Fitting a nanobody to the surface of a SixA phosphatase

A protein surface that mixes charged and greasy side chains sets a binder two tasks at once. It has to cover nonpolar atoms closely enough to push water out, and it has to offer a partner to any charge it buries along the way. That is the problem here, on a SixA phosphatase family protein from Parolsenella catena. A structure prediction model supplies every structure and binding outcome below, and none is measured.

The target sequence: MARTLILVRHGKAQKPQLGLADADRALVPGAAEALAATYRTAFALLRGMESAELWVSPALRARQTAAQVSRALVGNGVKIGADRELPCLLEQDVDAFHKLIEQSAEDTCIVAVGHIPFMEDELVDLTG

The starting nanobody: EVQLVESGGGLVQAGGSLRLSCVASGITISNNFLAWYRQPPGNERDWVATIIDGSLHYADSVKGRFTVSRDNAKNTLYLQMNSLEPEDTATYYCWDFTKVIWGQGTLVTVSS

The two are predicted to dock like this:
């Protein structure tokens, strides 16, 4: 049995601005609603799973994106088994992320919400 | 202005109980995008529980001891904490998925 890992890039967010901390950049208006529609369909592939763990970057835009993921999981009958805020997803610490995956149960479904380029690099590393 | 204000924390002996409240203003606590998190002293914020569309979800460390509920008439989310352990010591925060910042929280200290 193998772990299921789903990598989710955060939705469209405010551009960097003077006086706005990067971690406080939020999704732009309408982005959350657009994600809700898309995610309901996309996460249908997980129907039949008992639960999933959310692994979320501490950035506001990632937390807002993860809220829509959570709604889509529950709407498809998947229970939230854990909701973990992980600095490694913001800091793009690939080694820390891989270590956490190795520590998880072998049949765990993990939905990780993070950032480019980490998400693109991880896709290459983990989808092989 | 949107605010979530946590209250009900305090000092309690191990094995005791507390009920935390989270009162919302500027928004209606609607339909179940509500969560509790906690931050132990000097540590990262940990997930405690989530209500999503009527479904209740709890961290393993609190299952069977903590219960989330809400009172829509009072625009209030509750966390009933029973069988408290020293490891439950933390500042507790509520989150409505429409909230953009964390509030001040309410401190729970569990002494042995």
């Amino acid at each position: 049995m193998a772990r299921t890992l789903i990598l989710v890039r955060h939705g469209k967010a405010q551009k960097p601005q003077l006086g706005l901390a990067d971690a406080d950049r939020a999704l732009v208006p309408g982005a959350a609603e657009a994600l809700a529609a898309t995610y309901r369909t996309a996460f249908a592939l997980l129907r039949g799973m008992e639960s999933a763990e959310l692994w979320v970057s501490p950035a506001l835009r990632a937390r807002q994106t993860a809220a829509q993921v959570s709604r889509a999981l529950v709407g498809n009958g998947v229970k939230i088994g854990a909701d973990r805020e992980l600095p490694c997803l913001l800091e793009q610490d690939v080694d820390a992320f891989h270590k956490l995956i190795e520590q998880s149960a072998e049949d765990t479904c993990i939905v990780a919400v993070g950032h480019i380029p980490f998400m693109e690099d991880e896709l290459v590393d983990l989808t092989g | 202005e949107v605010q979530l204000v946590e209250s009900g924390g305090g000092l309690v002996q191990a094995g005791g109980s507390l009920r935390l409240s989270c009162v919302a203003s500027g928004i209606t606590i609607s339909n179940n995008f509500l969560a509790w998190y906690r931050q132990p002293p000097g540590n990262e914020r940990d997930w405690v529980a989530t209500i999503i569309d009527g479904s209740l979800h709890y961290a393993d460390s609190v299952k069977g001891r903590f219960t989330v509920s809400r009172d829509n008439a009072k625009n209030t989310l509750y966390l009933q904490m029973n069988s408290l352990e020293p490891e439950d010591t933390a500042t507790y925060y509520c989150w409505d998925f429409t909230k953009v910042i964390w509030g001040q929280g309410t401190l729970v200290t569990v002494s042995s």

Residues are numbered sequentially along each chain, not by an antibody scheme. A script picks the mutations, which are always in the nanobody, and each variant is built on the running best and compared with it. The starting design has no reliable predicted placement on the target, so its residues begin with no contacts to describe.

The first variant is I52L+H57Y+F97Y, which reshapes an aliphatic side chain and swaps a ring in CDR2, and adds a hydroxyl in CDR3. Computed binding goes down. The nanobody still has no settled position, so contacts cannot explain the loss.

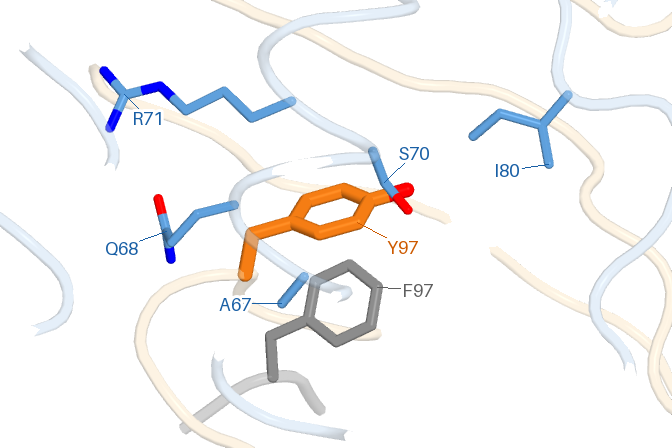
F97Y near target Ala67, Ser70 and Arg71, with the old side chain in gray, the new one in orange and target residues in blue. These views use one predicted model apiece and draw its polar contacts as dashes; the text follows the consensus of the predictions, so the two can differ.

I52L by itself moves the branch in this CDR2 side chain one carbon farther from the backbone. Again computed binding falls, and neither isomer gives a trustworthy complex.

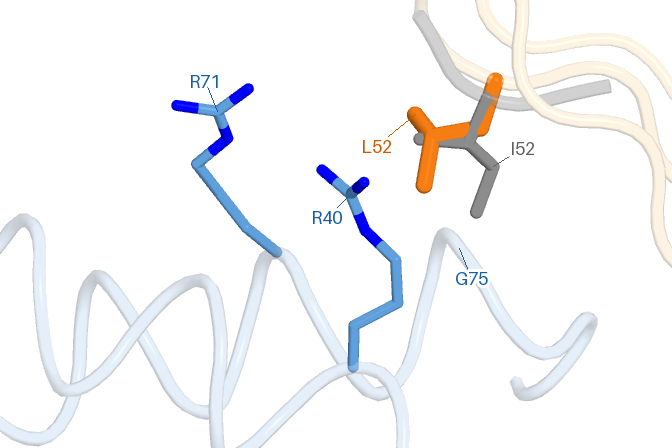
I52L with target Arg40, Arg71 and Gly75, the old binder overlaid on the new pose.

H57Y+V100I puts a tyrosine in CDR2 and lengthens a CDR3 valine by one carbon. Computed binding drops. The extra nonpolar surface finds no dependable place on the target.

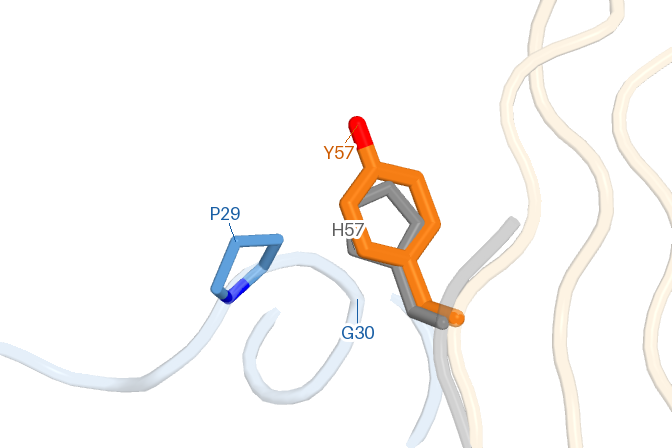
H57Y with target Pro29 and Gly30, the old binder overlaid on the new pose.

F33Y+D53F adds a hydroxyl to a CDR1 ring and trades a CDR2 acid for another ring. The result is lower computed binding, with the docking too uncertain to blame either mutation.

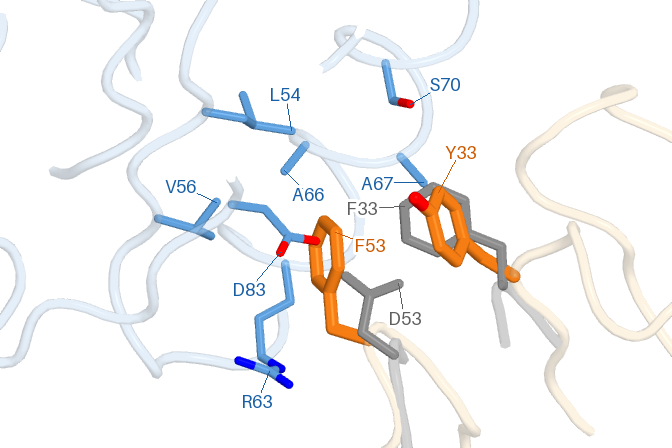
F33Y and D53F with target residues including Arg63, Ala67, Ser70 and Asp83, the old binder overlaid on the new pose.

Y58E makes the opposite kind of trade in CDR2, giving up a ring for an acid. Computed binding goes down, and the model still cannot place the nanobody.

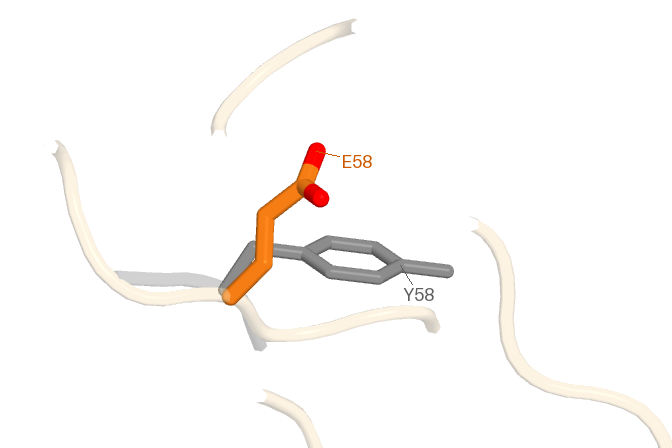
Y58E, the old binder overlaid on the new pose, with no target residue close enough to draw.

V100D introduces an acid in CDR3, in place of a small hydrophobic group. This too lowers computed binding without yielding a credible interface, so the starting design remains the running best.

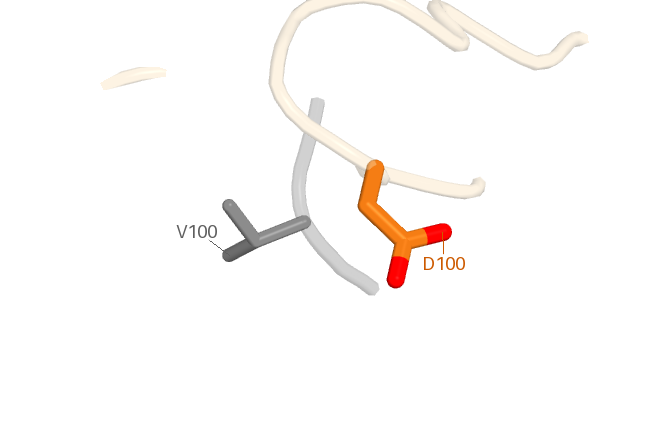
V100D, the old binder overlaid on the new pose, with no target residue in drawing range.

H57Y+T98D pairs the CDR2 tyrosine with an acid at a different CDR3 position, where threonine has no established contact. Computed binding goes up, and both mutations enter the running best. Now there is an interface to read. The nanobody's Tyr57 lies against the target's Val74, at the end of a helical stretch, and against Lys79 and Ile80 in the following loop. Its Asp98 forms a salt bridge with Arg71 on the target helix. A broad ring suits those aliphatic groups, and a carboxylate complements arginine. H57Y brought no gain alongside V100I, so the salt bridge may be what fixes the orientation, though T98D is not tested alone.

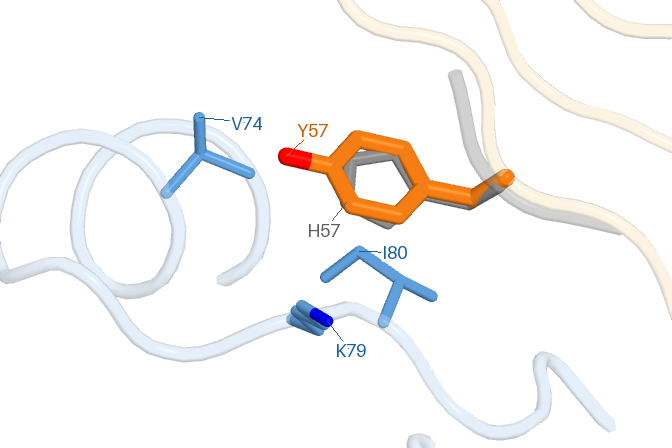
H57Y beside target Val74, Lys79 and Ile80.

I52L returns on this new background, where the nanobody's Ile52 rests on target Ser70 and Val74. Computed binding falls sharply, and the defined pose is lost. Leucine has the same atoms as isoleucine, so the likely cause is shape, in an interface that may have little margin for adjustment.

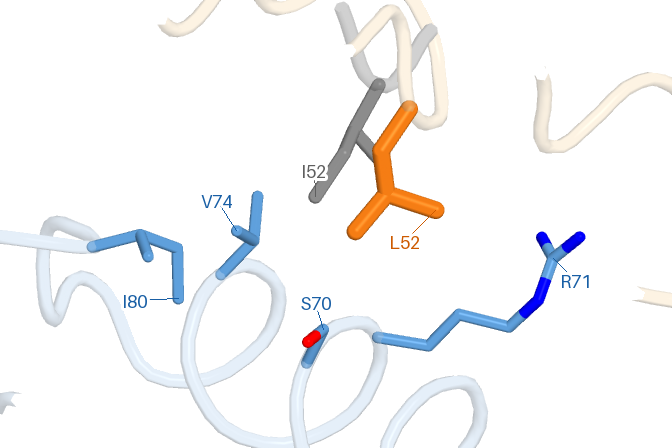
I52L with target Ser70, Arg71, Val74 and Ile80.

F33E+Y57G removes two rings from the nanobody. Phe33 covers Ala67, Ser70 and Arg71 on the target helix, while Tyr57 covers Val74, Lys79 and Ile80. Computed binding goes far down, leaving no reliable complex. Glycine has nothing to pack with, and glutamate is probably a poor cover for alanine even with an arginine nearby. Either change could be responsible.

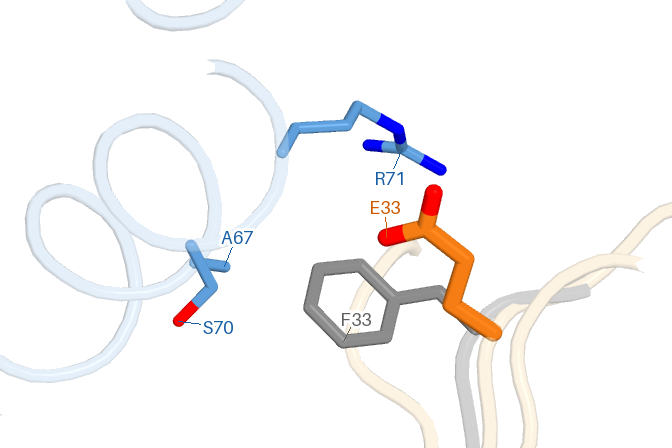
F33E with target Ala67, Ser70 and Arg71, the variant overlaid on the earlier design's pose.

Next comes I52L+L56I+F97Y. In the running best, Ile52 sits on target Ser70 and Val74, Leu56 makes no lasting contact, and Phe97 leans on target Ala67. Computed binding rises by a large margin, and all three mutations are carried forward. Tyr97 keeps the contact with Ala67 and also reaches Asp83 on a target strand, packing against it and forming a hydrogen bond. Leu52 now lies on target Arg71 and Val74, while Ile56 stays out of the interface.

Since I52L alone was harmful on this same background, one or both of its companions must make the difference. The tyrosine hydroxyl is the most plausible explanation, because it gives a target carboxylate a partner while preserving the ring. An indirect effect of Ile56 on CDR2 cannot be excluded. Context evidently matters as well: the first variant also carried Leu52, Tyr57 and Tyr97, but lacked Ile56 and Asp98.

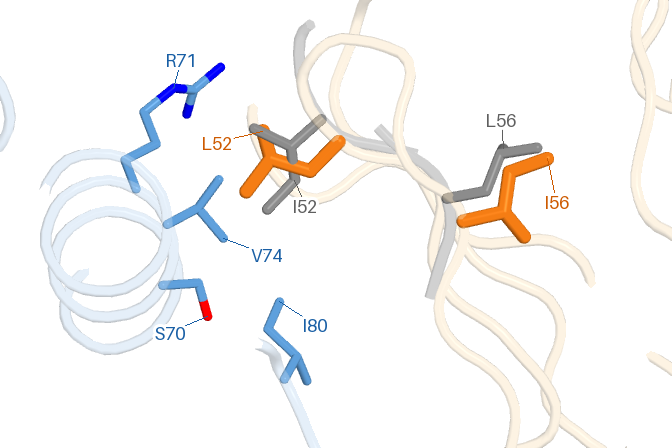
I52L and L56I with target Ser70, Arg71, Val74 and Ile80.

T50P+L52F+Y58L reworks CDR2. Its Thr50 grazes target Ile80 and Asp83, Leu52 presses on Arg71 and Val74, and Tyr58 just brushes Gly81. Computed binding drops steeply, and the model loses track of where the nanobody sits. Proline removes a backbone hydrogen bond donor and phenylalanine may crowd the target helix, but the three effects cannot be separated.

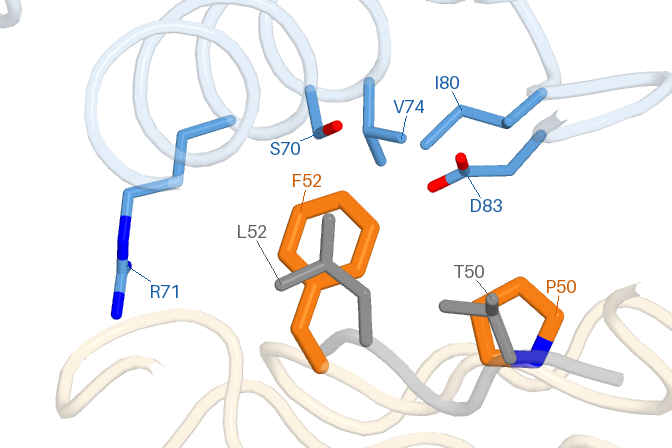
L52F and T50P with target Ser70, Arg71, Val74, Ile80 and Asp83.

D53P replaces a CDR2 acid that only skims target Val74. Computed binding stays about level, and the mutation is not kept. Pro53 has no persistent contact, and the nanobody adopts a different pose. The aspartate seems to contribute little directly, although the changed pose limits the comparison.

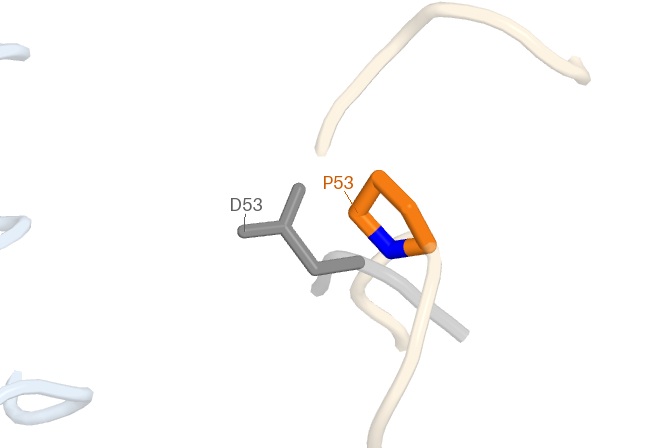
D53P, the old binder overlaid on the new pose, with no target residue near enough to show.

F33Y+Y57I+Y97R alters three of the nanobody's aromatic residues: Phe33 on target Ala67, Ser70 and Arg71, Tyr57 on Val74, Lys79 and Ile80, and Tyr97 on Ala67 and Asp83. Computed binding goes down a long way, and the pose shifts. Arg97 forms salt bridges with target Asp83 and Glu85. Tyr33 moves onto Ser70 and Ile80 and hydrogen-bonds to Asp83, while Ile57 retains only Lys79.

Elsewhere, the nanobody's Asn31 gains a backbone hydrogen bond with target Arg71, its Val100 exchanges Gln64 for Arg63, and its Trp47 comes off Asp83. The new polar contacts look attractive, but none of the three mutated positions now covers target Ala67 or Val74. Exposed salt bridges compete with water and probably cannot repay that lost packing.

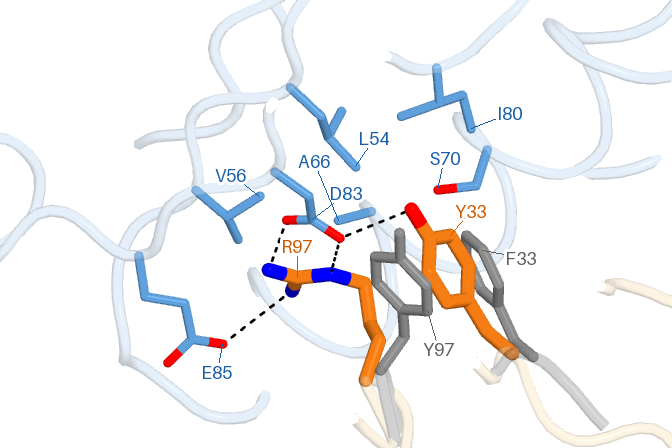
Y97R and F33Y with target residues including Ser70, Ile80, Asp83 and Glu85, the old binder overlaid on the new pose.

F33L+Y57R+Y58L takes away the Phe33 ring on the target helix, the Tyr57 ring on target Val74, Lys79 and Ile80, and Tyr58's slight touch on Gly81. The loss in computed binding is large, and no dependable pose survives. Arg57 would bring a positive charge close to target Lys79, which may add repulsion to the cost of removing three rings.

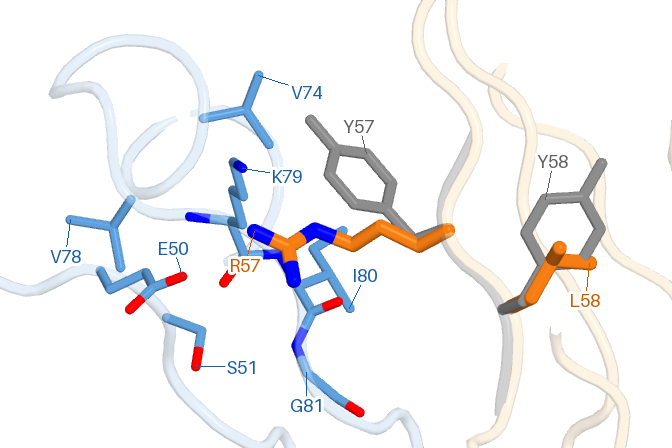
Y57R and Y58L with target residues including Val74, Lys79, Ile80 and Gly81, the variant overlaid on the earlier design's pose.

W95E+D98Q moves a negative charge within CDR3. The nanobody's Trp95 lies against target Arg63, and its Asp98 pairs with Arg71. Computed binding plunges, and the placement becomes uncertain. Glutamate might seem a natural match for Arg63, but it lacks the broad face that tryptophan offers an arginine, and neutral glutamine cannot keep the salt bridge to Arg71. Both losses may contribute.

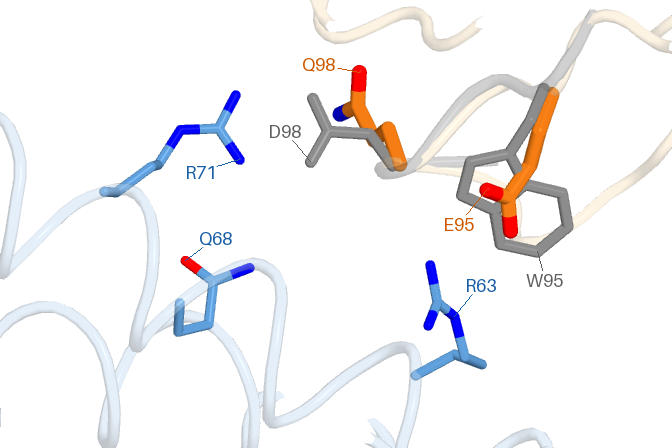
D98Q and W95E with target Arg63, Gln68 and Arg71, the variant overlaid on the earlier design's pose.

N32A shortens a CDR1 residue that has no regular contact with the target. Computed binding goes up, and the mutation joins the running best. Ala32 makes no steady contact either, and the only new feature is the nanobody's Arg45 approaching target Arg63, a pairing of like charges. The contacts do not explain the gain. Alanine may help the loop position neighboring Phe33, but that is conjecture.

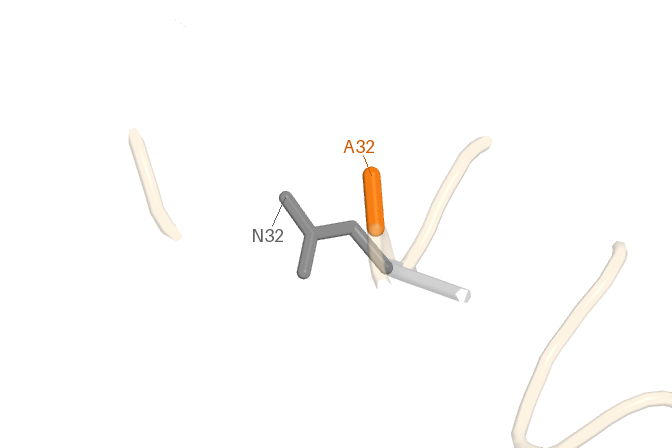
N32A, with no target residue close enough to draw.

S55T adds a methyl group to a CDR2 serine that stands clear of the target. Computed binding is essentially unchanged, so serine stays. Threonine also remains out of contact, which probably leaves the methyl with nothing to do.

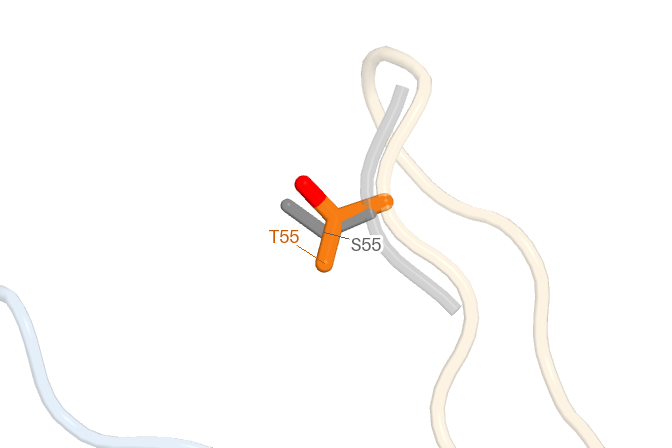
S55T, with no target residue within drawing range.

F33L+Y97H shrinks two of the nanobody's side chains. Phe33 spans target Ala67, Ser70 and Arg71, and Tyr97 packs against Ala67 while hydrogen-bonding to Asp83. Computed binding declines. Leu33 holds on to Ala67 and Arg71 but loses Ser70, and His97 only grazes Arg63, Ala67 and Asp83, without the hydrogen bond. The nanobody's Arg45 is no longer close to target Arg63, but any relief from that appears outweighed by the shorter reach of the new residues.

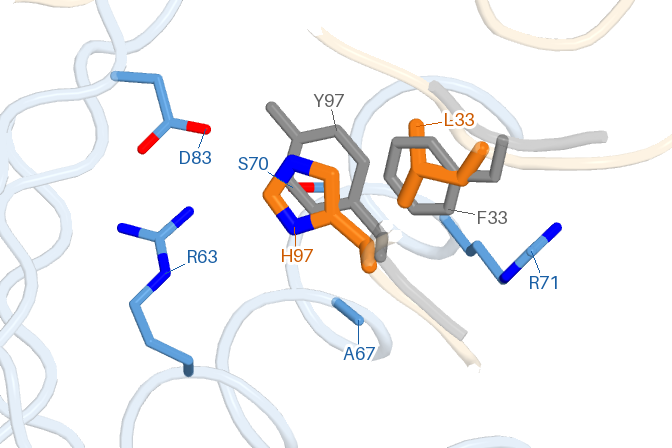
F33L and Y97H with target Arg63, Ala67, Ser70, Arg71 and Asp83.

Y57L+Y97M substitutes nonaromatic hydrophobic residues for the tyrosine on target Val74, Lys79 and Ile80 and the tyrosine on Ala67 and Asp83. Computed binding goes down. Leu57 keeps Lys79 and Ile80 but misses Val74, and Met97 makes only glancing contact with Ala67 and Asp83. The nanobody's Leu52 picks up target Ser70, while its framework Tyr37 loses a hydrogen bond to the backbone of Asp83. Hydrophobicity alone seems insufficient here, with ring breadth and hydrogen bonding both likely to matter.

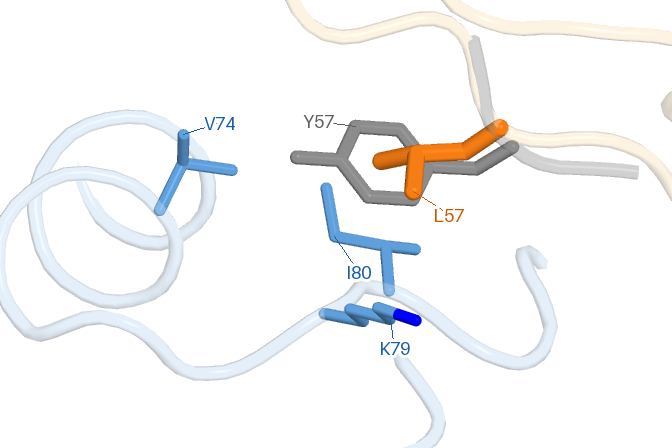
Y57L beside target Val74, Lys79 and Ile80.

The best design overall carries N32A+I52L+L56I+H57Y+F97Y+T98D. Its computed binding is far above that of the start, although the model is only moderately confident in the interface.

Its sequence: EVQLVESGGGLVQAGGSLRLSCVASGITISNAFLAWYRQPPGNERDWVATILDGSIYYADSVKGRFTVSRDNAKNTLYLQMNSLEPEDTATYYCWDYDKVIWGQGTLVTVSS

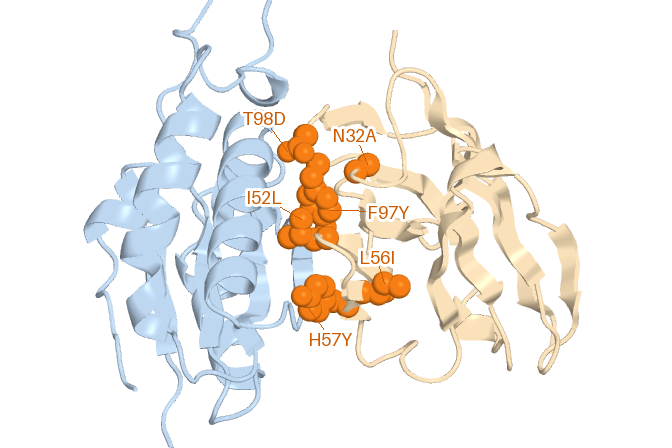
The whole final complex, with the target in pale blue, the nanobody in pale orange and side chains that differ from the start as orange spheres.

For this target, the predictions favor broad side chains laid across the helix and its adjoining loop, with polar partners at specific points. On the nanobody, that means Phe33 over target Ala67, Ser70 and Arg71, Tyr57 over Val74, Lys79 and Ile80, and Trp95 against Arg63. Position 97 is best served by tyrosine, which both covers target Ala67 and hydrogen-bonds to Asp83, and position 98 by an acid that meets Arg71. Leucine at 52 fits against target Arg71 and Val74, but is favored only in company with Ile56 and Tyr97. Alanine at 32 helps without a visible contact.

The nanobody's framework also carries part of the modelled interface. Its Tyr37 hydrogen-bonds to the side chain and backbone of target Asp83, Trp47 lies along Ile80 to Asp83, and Glu44 rests on Pro87. At the end of CDR3, Val100 covers target Leu60 and Gln64.

The predictions argue against shrinking the interface rings, trading them for charges even where an opposite charge is nearby, or giving up the acid at 98. Most of that evidence comes from combined mutations, so it supports the overall pattern more firmly than any single position: keep the target's nonpolar surface covered, and meet Arg71 and Asp83 without disturbing that cover.